# Designing a minibinder against a PilZ domain-containing protein

A tyrosine, with its broad ring and hydrogen-bonding hydroxyl, sits on one strand of this target, a PilZ domain-containing protein from Acidobacteriota. The starting design was a helical minibinder of 73 residues. All structures and binding effects described here were predicted by computation, and none was measured in a laboratory.

Target sequence, possibly a single domain of the protein: MSTYADRRDTRRIIVGPEFSISFLLKGHDYRDVRITNLSPGGCFALVGARDARLFERGAVLENLVLLHPELPKAPIIAAVSYVLGGRPGADPMEMVGIGIQFLGVEDAAQGALNVWVDASTASQQ

Starting binder: QKFFDEKKIEKFDKLFRSLQKEFKKEYKDAESEKKIDFSLLSLVGYYLTQGGDETFDEIKKKIAKIIKKELKQ

Folding the sequences together gives this model.
């Protein structure tokens, strides 16, 4: 039995309502989708259950852009890692949490994101 | 590409539902419902991703305490 702690949890930043993303998923354009935490390798987004029908594990998010002024603007390719909430029969007005993994980040943008996360981690300590 | 274990995701989904039930009386209208669900999902998603050693009961208590404090603000 393996017991380990995810060492990357110290690099995950809880972010406020001014942080959002946009992306293309299965041909549908999603704009100003709120995120609530951010790391060098991913983020956690919140959507309404009606909007979440296309978010399946492994689904590719194309042209993902971080929409906060301090974050790099280069488009990211990402995938849905997991979904919380939104079970069949759920109220369509319910919120659904989407775990997002970044698959492709341009080197300069990755560097800028890493710097931002490191600076933000020190600030939140 | 790395995905979380399906059983872990299911456990945290049940945690989210359990917390919704605990705060059911605070769901007074569409605005409060959205605000509470936003906070619950944000916190549950954080702990799911963090992967610490805390038990489910410990995580639930921590989240509930934070939500109760937010509701008093």
């Amino acid at each position: 039995m393996s017991t380990y702690a995810d060492r990357r949890d110290t690099r995950r930043i809880i972010v406020g309502p001014e942080f959002s993303i946009s992306f293309l998923l299965k041909g549908h354009d999603y704009r100003d989708v709120r995120i609530t935490n951010l790391s060098p390798g991913g983020c956690f987004a919140l959507v309404g259950a009606r909007d979440a029908r296309l978010f399946e594990r492994g689904a590719v998010l194309e042209n993902l852009v971080l929409l906060h002024p301090e974050l790099p603007k280069a488009p990211i390719i990402a995938a849905v890692s997991y979904v919380l909430g939104g079970r069949p029969g759920a109220d369509p007005m319910e919120m659904v949490g989407i775990g997002i993994q970044f698959l492709g980040v341009e080197d300069a943008a990755q560097g800028a994101l890493n710097v931002w996360v490191d600076a933000s981690t020190a600030s939140q300590q | 590409q790395k995905f979380f274990d399906e059983k872990k995701i299911e456990k945290f989904d049940k945690l989210f539902r359990s917390l919704q039930k605990e705060f059911k009386k605070e769901y007074k209208d569409a605005e409060s419902e959205k605000k509470i669900d936003f906070s619950l999902l944000s916190l549950v998603g954080y702990y799911l991703t963090q992967g610490g050693d805390e038990t489910f009961d410990e995580i639930k208590k921590k989240i509930a305490k934070i939500i109760k404090k937010e509701l008093k603000q």

A script chose the swaps, all in the binder. Each trial was built on and compared with the baseline, the best design up to that point.

## Trial 1: phenylalanine 3 to valine, glutamate 6 to arginine, glutamine 20 to glutamate

These swaps gave a poorer predicted binder. They shrank a loop side chain and altered charges on helix 1. Neither the starting design nor this variant could be placed reliably on the target, so contacts offered no explanation.

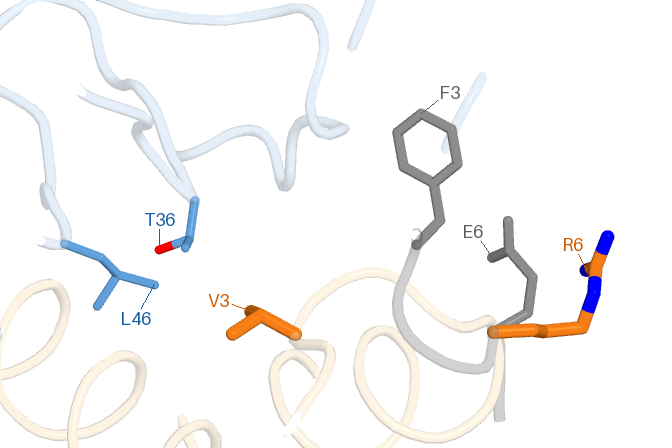
Phenylalanine 3 to valine and glutamate 6 to arginine, with the old binder laid onto the new pose, old side chains in gray, new ones in orange, and target Thr36 and Leu46 in blue. Dashes in these pictures mark polar contacts in a single prediction; the text follows the consensus of the predictions, so the two can differ.

## Trial 2: arginine 17 to proline, lysine 34 to glutamine, valine 44 to threonine

The calculation disfavored this set, and the pose stayed uncertain. Proline may have disrupted helix 1, but its effect could not be separated from the swaps in helix 2.

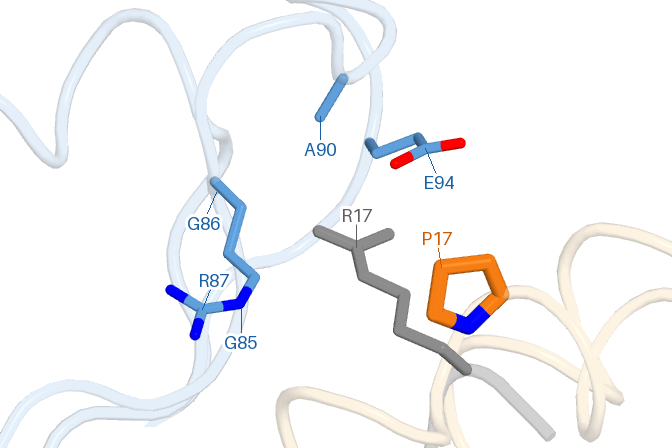
Arginine 17 to proline, with target Gly85, Gly86, Arg87 and Glu94.

## Trial 3: lysine 2 to asparagine

Predicted affinity was essentially unchanged. Removing this charge from the binder's opening loop left its placement unresolved, and the swap was not kept.

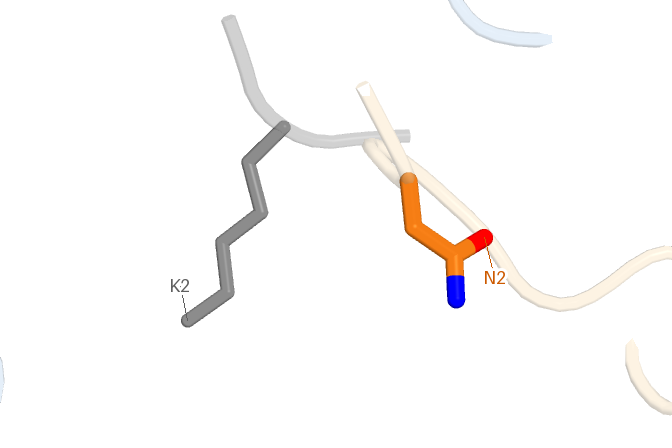
Lysine 2 to asparagine, with the old binder laid onto the new pose and no target residue close enough to draw.

## Trial 4: isoleucine 9 to leucine, arginine 17 to leucine, phenylalanine 38 to leucine, leucine 41 to arginine

This variant underperformed in silico. It reshuffled hydrophobic and charged side chains across helices 1 and 2, and without a trustworthy pose no one swap could be blamed.

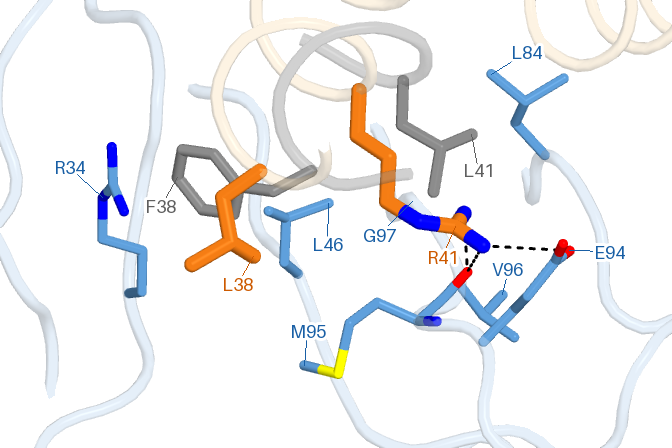
Leucine 41 to arginine and phenylalanine 38 to leucine, with target Arg34, Leu46, Leu84 and Met95.

## Trial 5: glycine 45 to threonine

Predicted affinity decreased. Threonine branches close to the backbone, which may have suited this spot in helix 2 poorly, though there were no dependable contacts to support that idea.

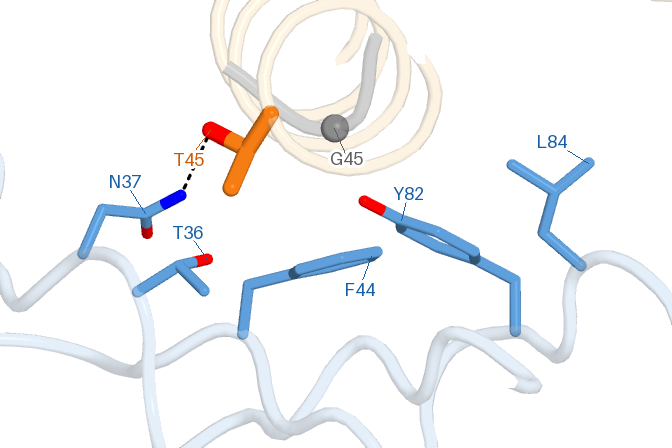
Glycine 45 to threonine, with target Asn37, Phe44, Tyr82 and Leu84.

## Trial 6: lysine 2 to arginine, leucine 41 to phenylalanine, glutamine 50 to threonine

The result was a poorer predicted binder. Helix 2 gained a bulky ring and two loop residues changed, but the docking remained too uncertain to show what mattered.

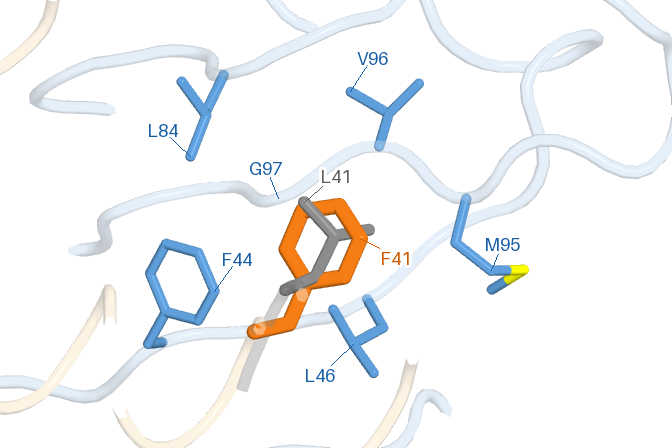
Leucine 41 to phenylalanine, with target Phe44, Leu46, Leu84 and Met95.

## Trial 7: phenylalanine 3 to histidine, glutamate 6 to tryptophan, valine 44 to tyrosine

These swaps were disfavored by the calculation. New rings in the opening loop and in helices 1 and 2 produced no convincing interface, and the cause of the drop was unclear.

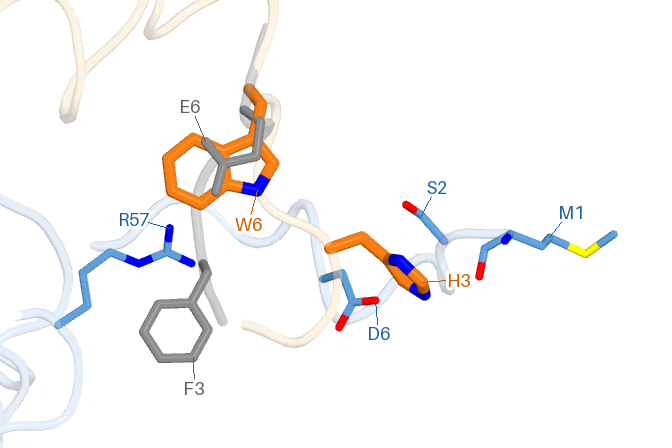
Phenylalanine 3 to histidine and glutamate 6 to tryptophan, with the old binder laid onto the new pose, near target Met1, Ser2, Asp6 and Arg57.

## Trial 8: tyrosine 46 to serine

The design performed about as well in silico as before. Removing this ring from helix 2 did not settle the pose, and the starting design remained the baseline.

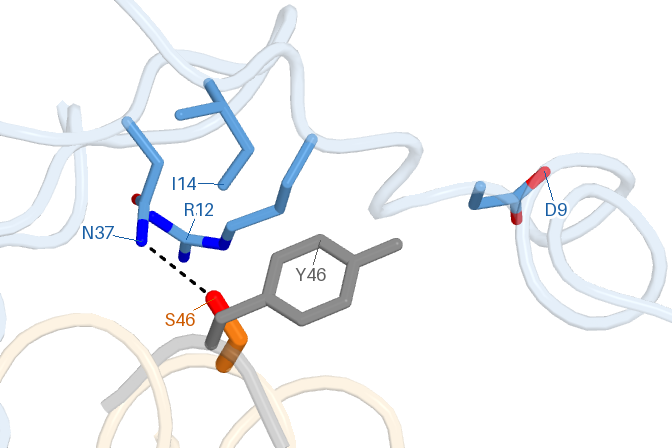
Tyrosine 46 to serine, with target Asp9, Arg12, Ile14 and Asn37.

## Trial 9: glycine 51 to proline

Predicted affinity increased greatly, and this design became the baseline. The binder now had a credible pose, with Pro51, in the loop after helix 2, resting against target Thr10. That contact seemed too modest to explain the gain. Glycine is flexible and proline rigid, so the swap may have steadied the loop and its neighboring helices.

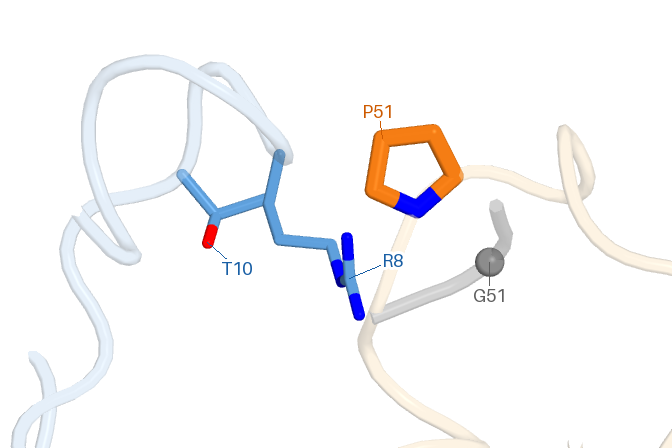
Glycine 51 to proline, with target Arg8 and Thr10.

## Trial 10: glycine 45 to asparagine

This swap outperformed the baseline in silico and was kept. Gly45 in helix 2 had only grazed target Asn37, Phe44, Tyr82 and Leu84. Asn45 packed against Phe44 and hydrogen-bonded to Tyr82, suggesting that its amide filled a gap while satisfying a polar group. Threonine had fared poorly here, albeit before Pro51 was present, so filling space was perhaps not enough.

Elsewhere, binder Asp37 gained a hydrogen bond to the backbone of target Met95. Binder Tyr46 and Pro51 lost their packing against target Arg12 and Thr10, respectively.

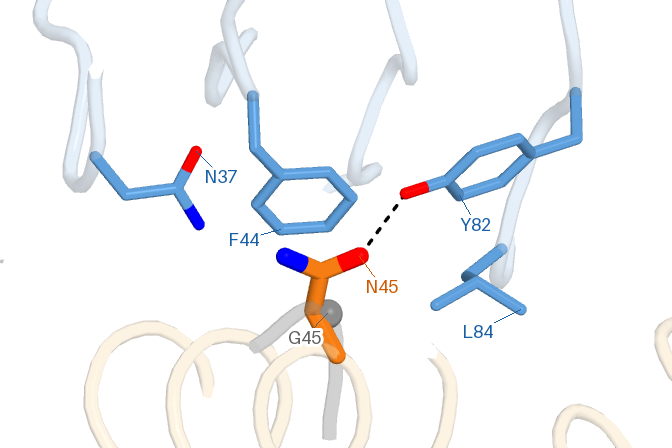
Glycine 45 to asparagine, with target Asn37, Phe44, Tyr82 and Leu84.

## Trial 11: phenylalanine 4 to leucine, glutamine 20 to alanine, aspartate 37 to glutamine, leucine 41 to tryptophan

This was a far poorer predicted binder, and the pose became unreliable again. In the baseline, binder Leu41 had nestled among target Phe44, Leu46, Leu84, Met95, Val96 and Gly97, a hydrophobic patch that tryptophan may have overfilled.

The other swaps could also have contributed. Binder Phe4 had lain against target Tyr82 and hydrogen-bonded through its backbone to Arg57. Binder Asp37 had engaged target Met95, while Gln20 had only brushed Glu94.

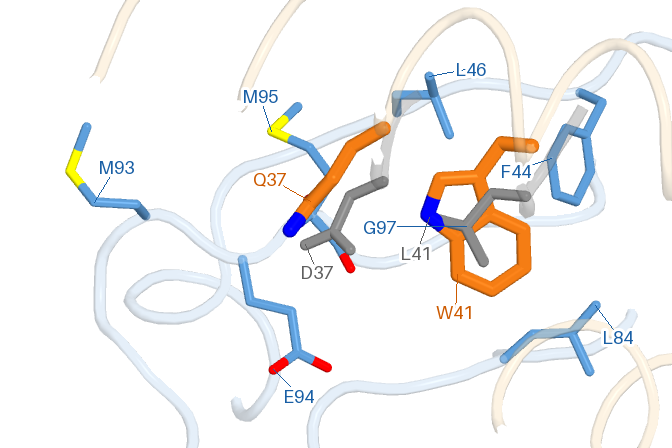
Leucine 41 to tryptophan and aspartate 37 to glutamine, with target Phe44, Leu46, Leu84 and Met95.

## Trial 12: lysine 2 to asparagine, arginine 17 to tyrosine, aspartate 37 to glutamine, threonine 49 to valine

The calculation favored this set, which became the baseline. Arg17 in helix 1 had formed a salt bridge with target Glu94 but sat near the like charge of Arg87. Tyr17 gave up the bridge, kept the packing against Gly85 and Arg87, and hydrogen-bonded to the backbone of Gly86 and Arg87. A neutral ring plausibly suited that positively charged loop better, although no trial isolated it.

Binder Gln37 preserved the packing and backbone hydrogen bond with target Met95. Binder Val49 lay against target Arg12 as threonine had, and Asn2 only skimmed Ser81 and Gln101.

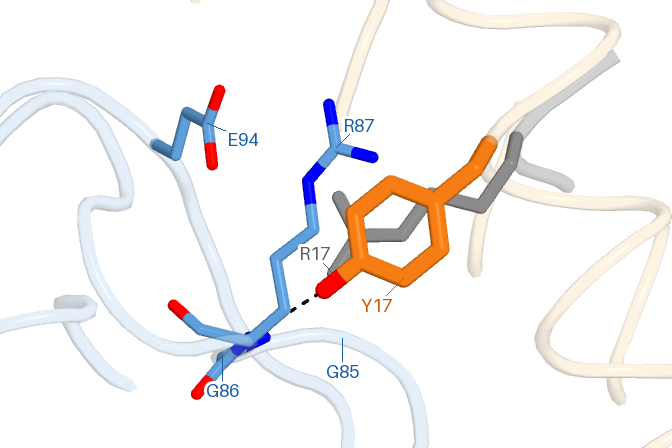
Arginine 17 to tyrosine, with target Gly85, Gly86, Arg87 and Glu94.

## Trial 13: glutamine 37 to tryptophan

Predicted affinity fell. Trp37 in helix 2 packed against target Glu94 as well as Met95, but lost the hydrogen bond to the Met95 backbone that both aspartate and glutamine had made. The extra surface apparently did not compensate, and glutamine stayed.

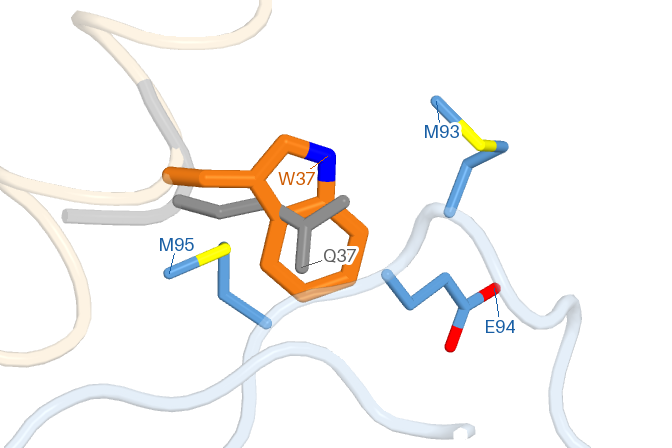
Glutamine 37 to tryptophan, with target Met93, Glu94 and Met95.

## Trial 14: glutamine 1 to serine, tyrosine 47 to alanine, glutamate 70 to arginine

The calculation showed no clear preference, so the baseline stood. Binder Ser1 lost the glutamine's faint contact with target Gly41 and Gln101. Positions 47 and 70, in helices 2 and 3, had no lasting contact before or after, which probably explained the indifference.

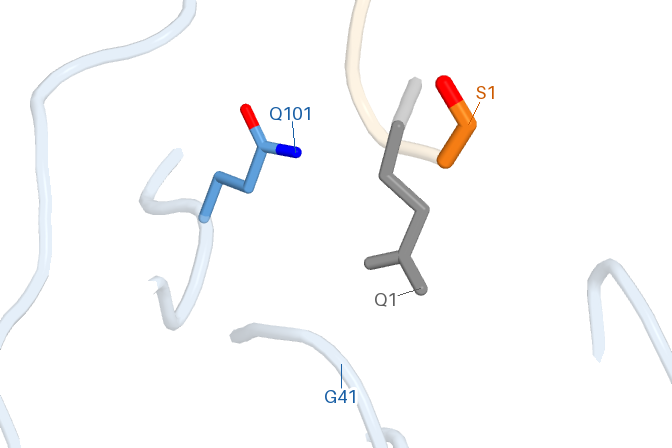
Glutamine 1 to serine, with target Gly41 and Gln101.

## Trial 15: glutamate 6 to aspartate, isoleucine 9 to leucine, serine 32 to threonine

Together these made a better predicted binder and were carried forward. In helix 1, Asp6 maintained the salt bridge to target Arg57, and Leu9 reached Leu84 in addition to Tyr82, which isoleucine had already touched. Position 32 stayed out of the interface, and binder Phe4 lost its backbone hydrogen bond to Arg57.

Broader hydrophobic packing was a plausible source of the gain. However, Leu9 was never tried alone and had also belonged to the disfavored set in trial 4.

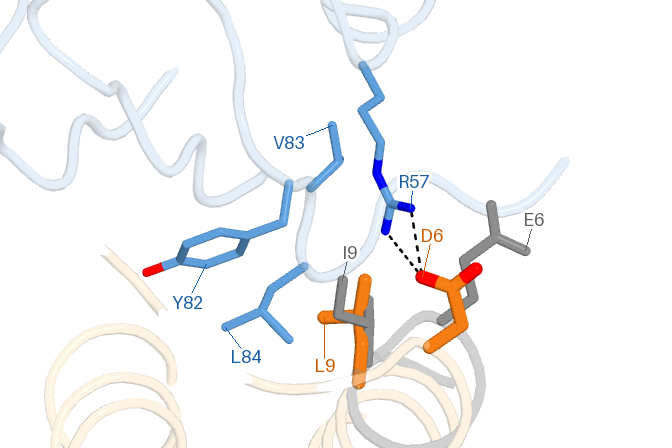
Isoleucine 9 to leucine and glutamate 6 to aspartate, with target Arg57, Tyr82, Val83 and Leu84.

## Trial 16: glutamine 1 to serine

Predicted affinity held roughly level, and the swap was dropped. Binder Gln1 had lightly touched target Arg12, Gly41 and Gln101, whereas Ser1 hydrogen-bonded to Arg12 through its backbone. Such a bond at a probably mobile chain end may have been worth little.

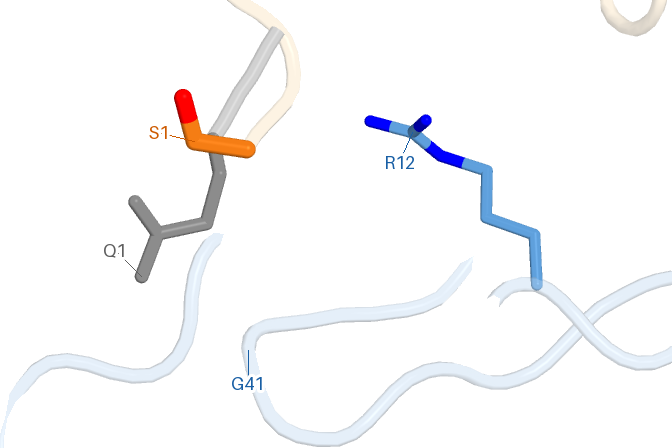
Glutamine 1 to serine, with target Arg12 and Gly41.

## Trial 17: glycine 52 to threonine

The variant tied approximately with the baseline in silico and was not adopted. Neither residue at this loop position made persistent contact with the target.

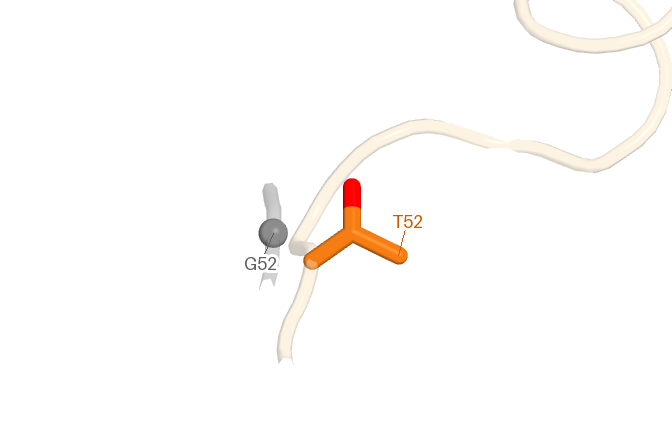
Glycine 52 to threonine, with no target residue close enough to draw.

## What the target wanted from a binder

The best design came from trial 15 and combined the swaps of trials 9, 10, 12 and 15. It was a far better predicted binder than the start, with a confidently modelled interface.

Final binder: QNFFDDKKLEKFDKLFYSLQKEFKKEYKDAETEKKIQFSLLSLVNYYLVQPGDETFDEIKKKIAKIIKKELKQ

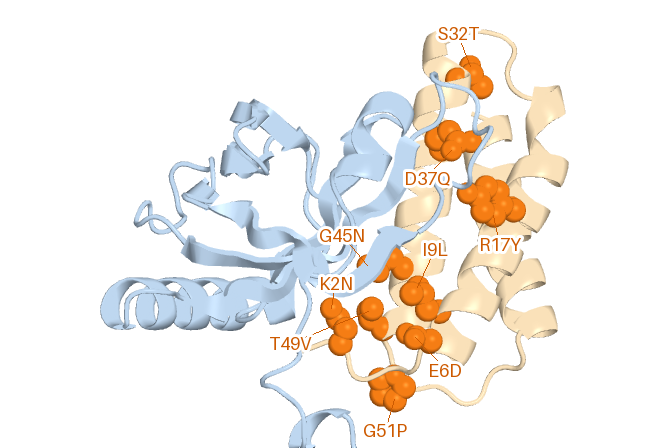
The final complex, with the target in pale blue, the binder in pale orange, and side chains that differ from the start as orange spheres.

The predictions favored hydrophobic cover over the target's strands. Binder Leu41 occupied the patch around target Phe44, Leu46 and Met95, with Phe38 alongside against Arg34, Leu46 and Met95. Binder Leu9 and Leu48 covered target Tyr82 and Leu84, and Asn2 and Phe4 also lay against Tyr82.

Around this core, the calculation favored well-placed polar groups: an amide at binder position 45 to bond with target Tyr82, an acid at 6 opposite Arg57, and a neutral tyrosine at 17 against the loop from Gly85 to Arg87. Binder Asp13 hydrogen-bonded to the target's Gly85 backbone, and Gln20 to Glu94. Position 37 did better with glutamine than tryptophan, although only its packing against Met95 was evident in the final model. Proline at 51 gave the largest predicted gain, possibly through rigidity.

The predictions argued against threonine at 45 and tryptophan at 37. Arginine or aromatic rings at 41 also looked best avoided, though they were tried only alongside other swaps. Changes at binder positions 1 and 52 made little predicted difference.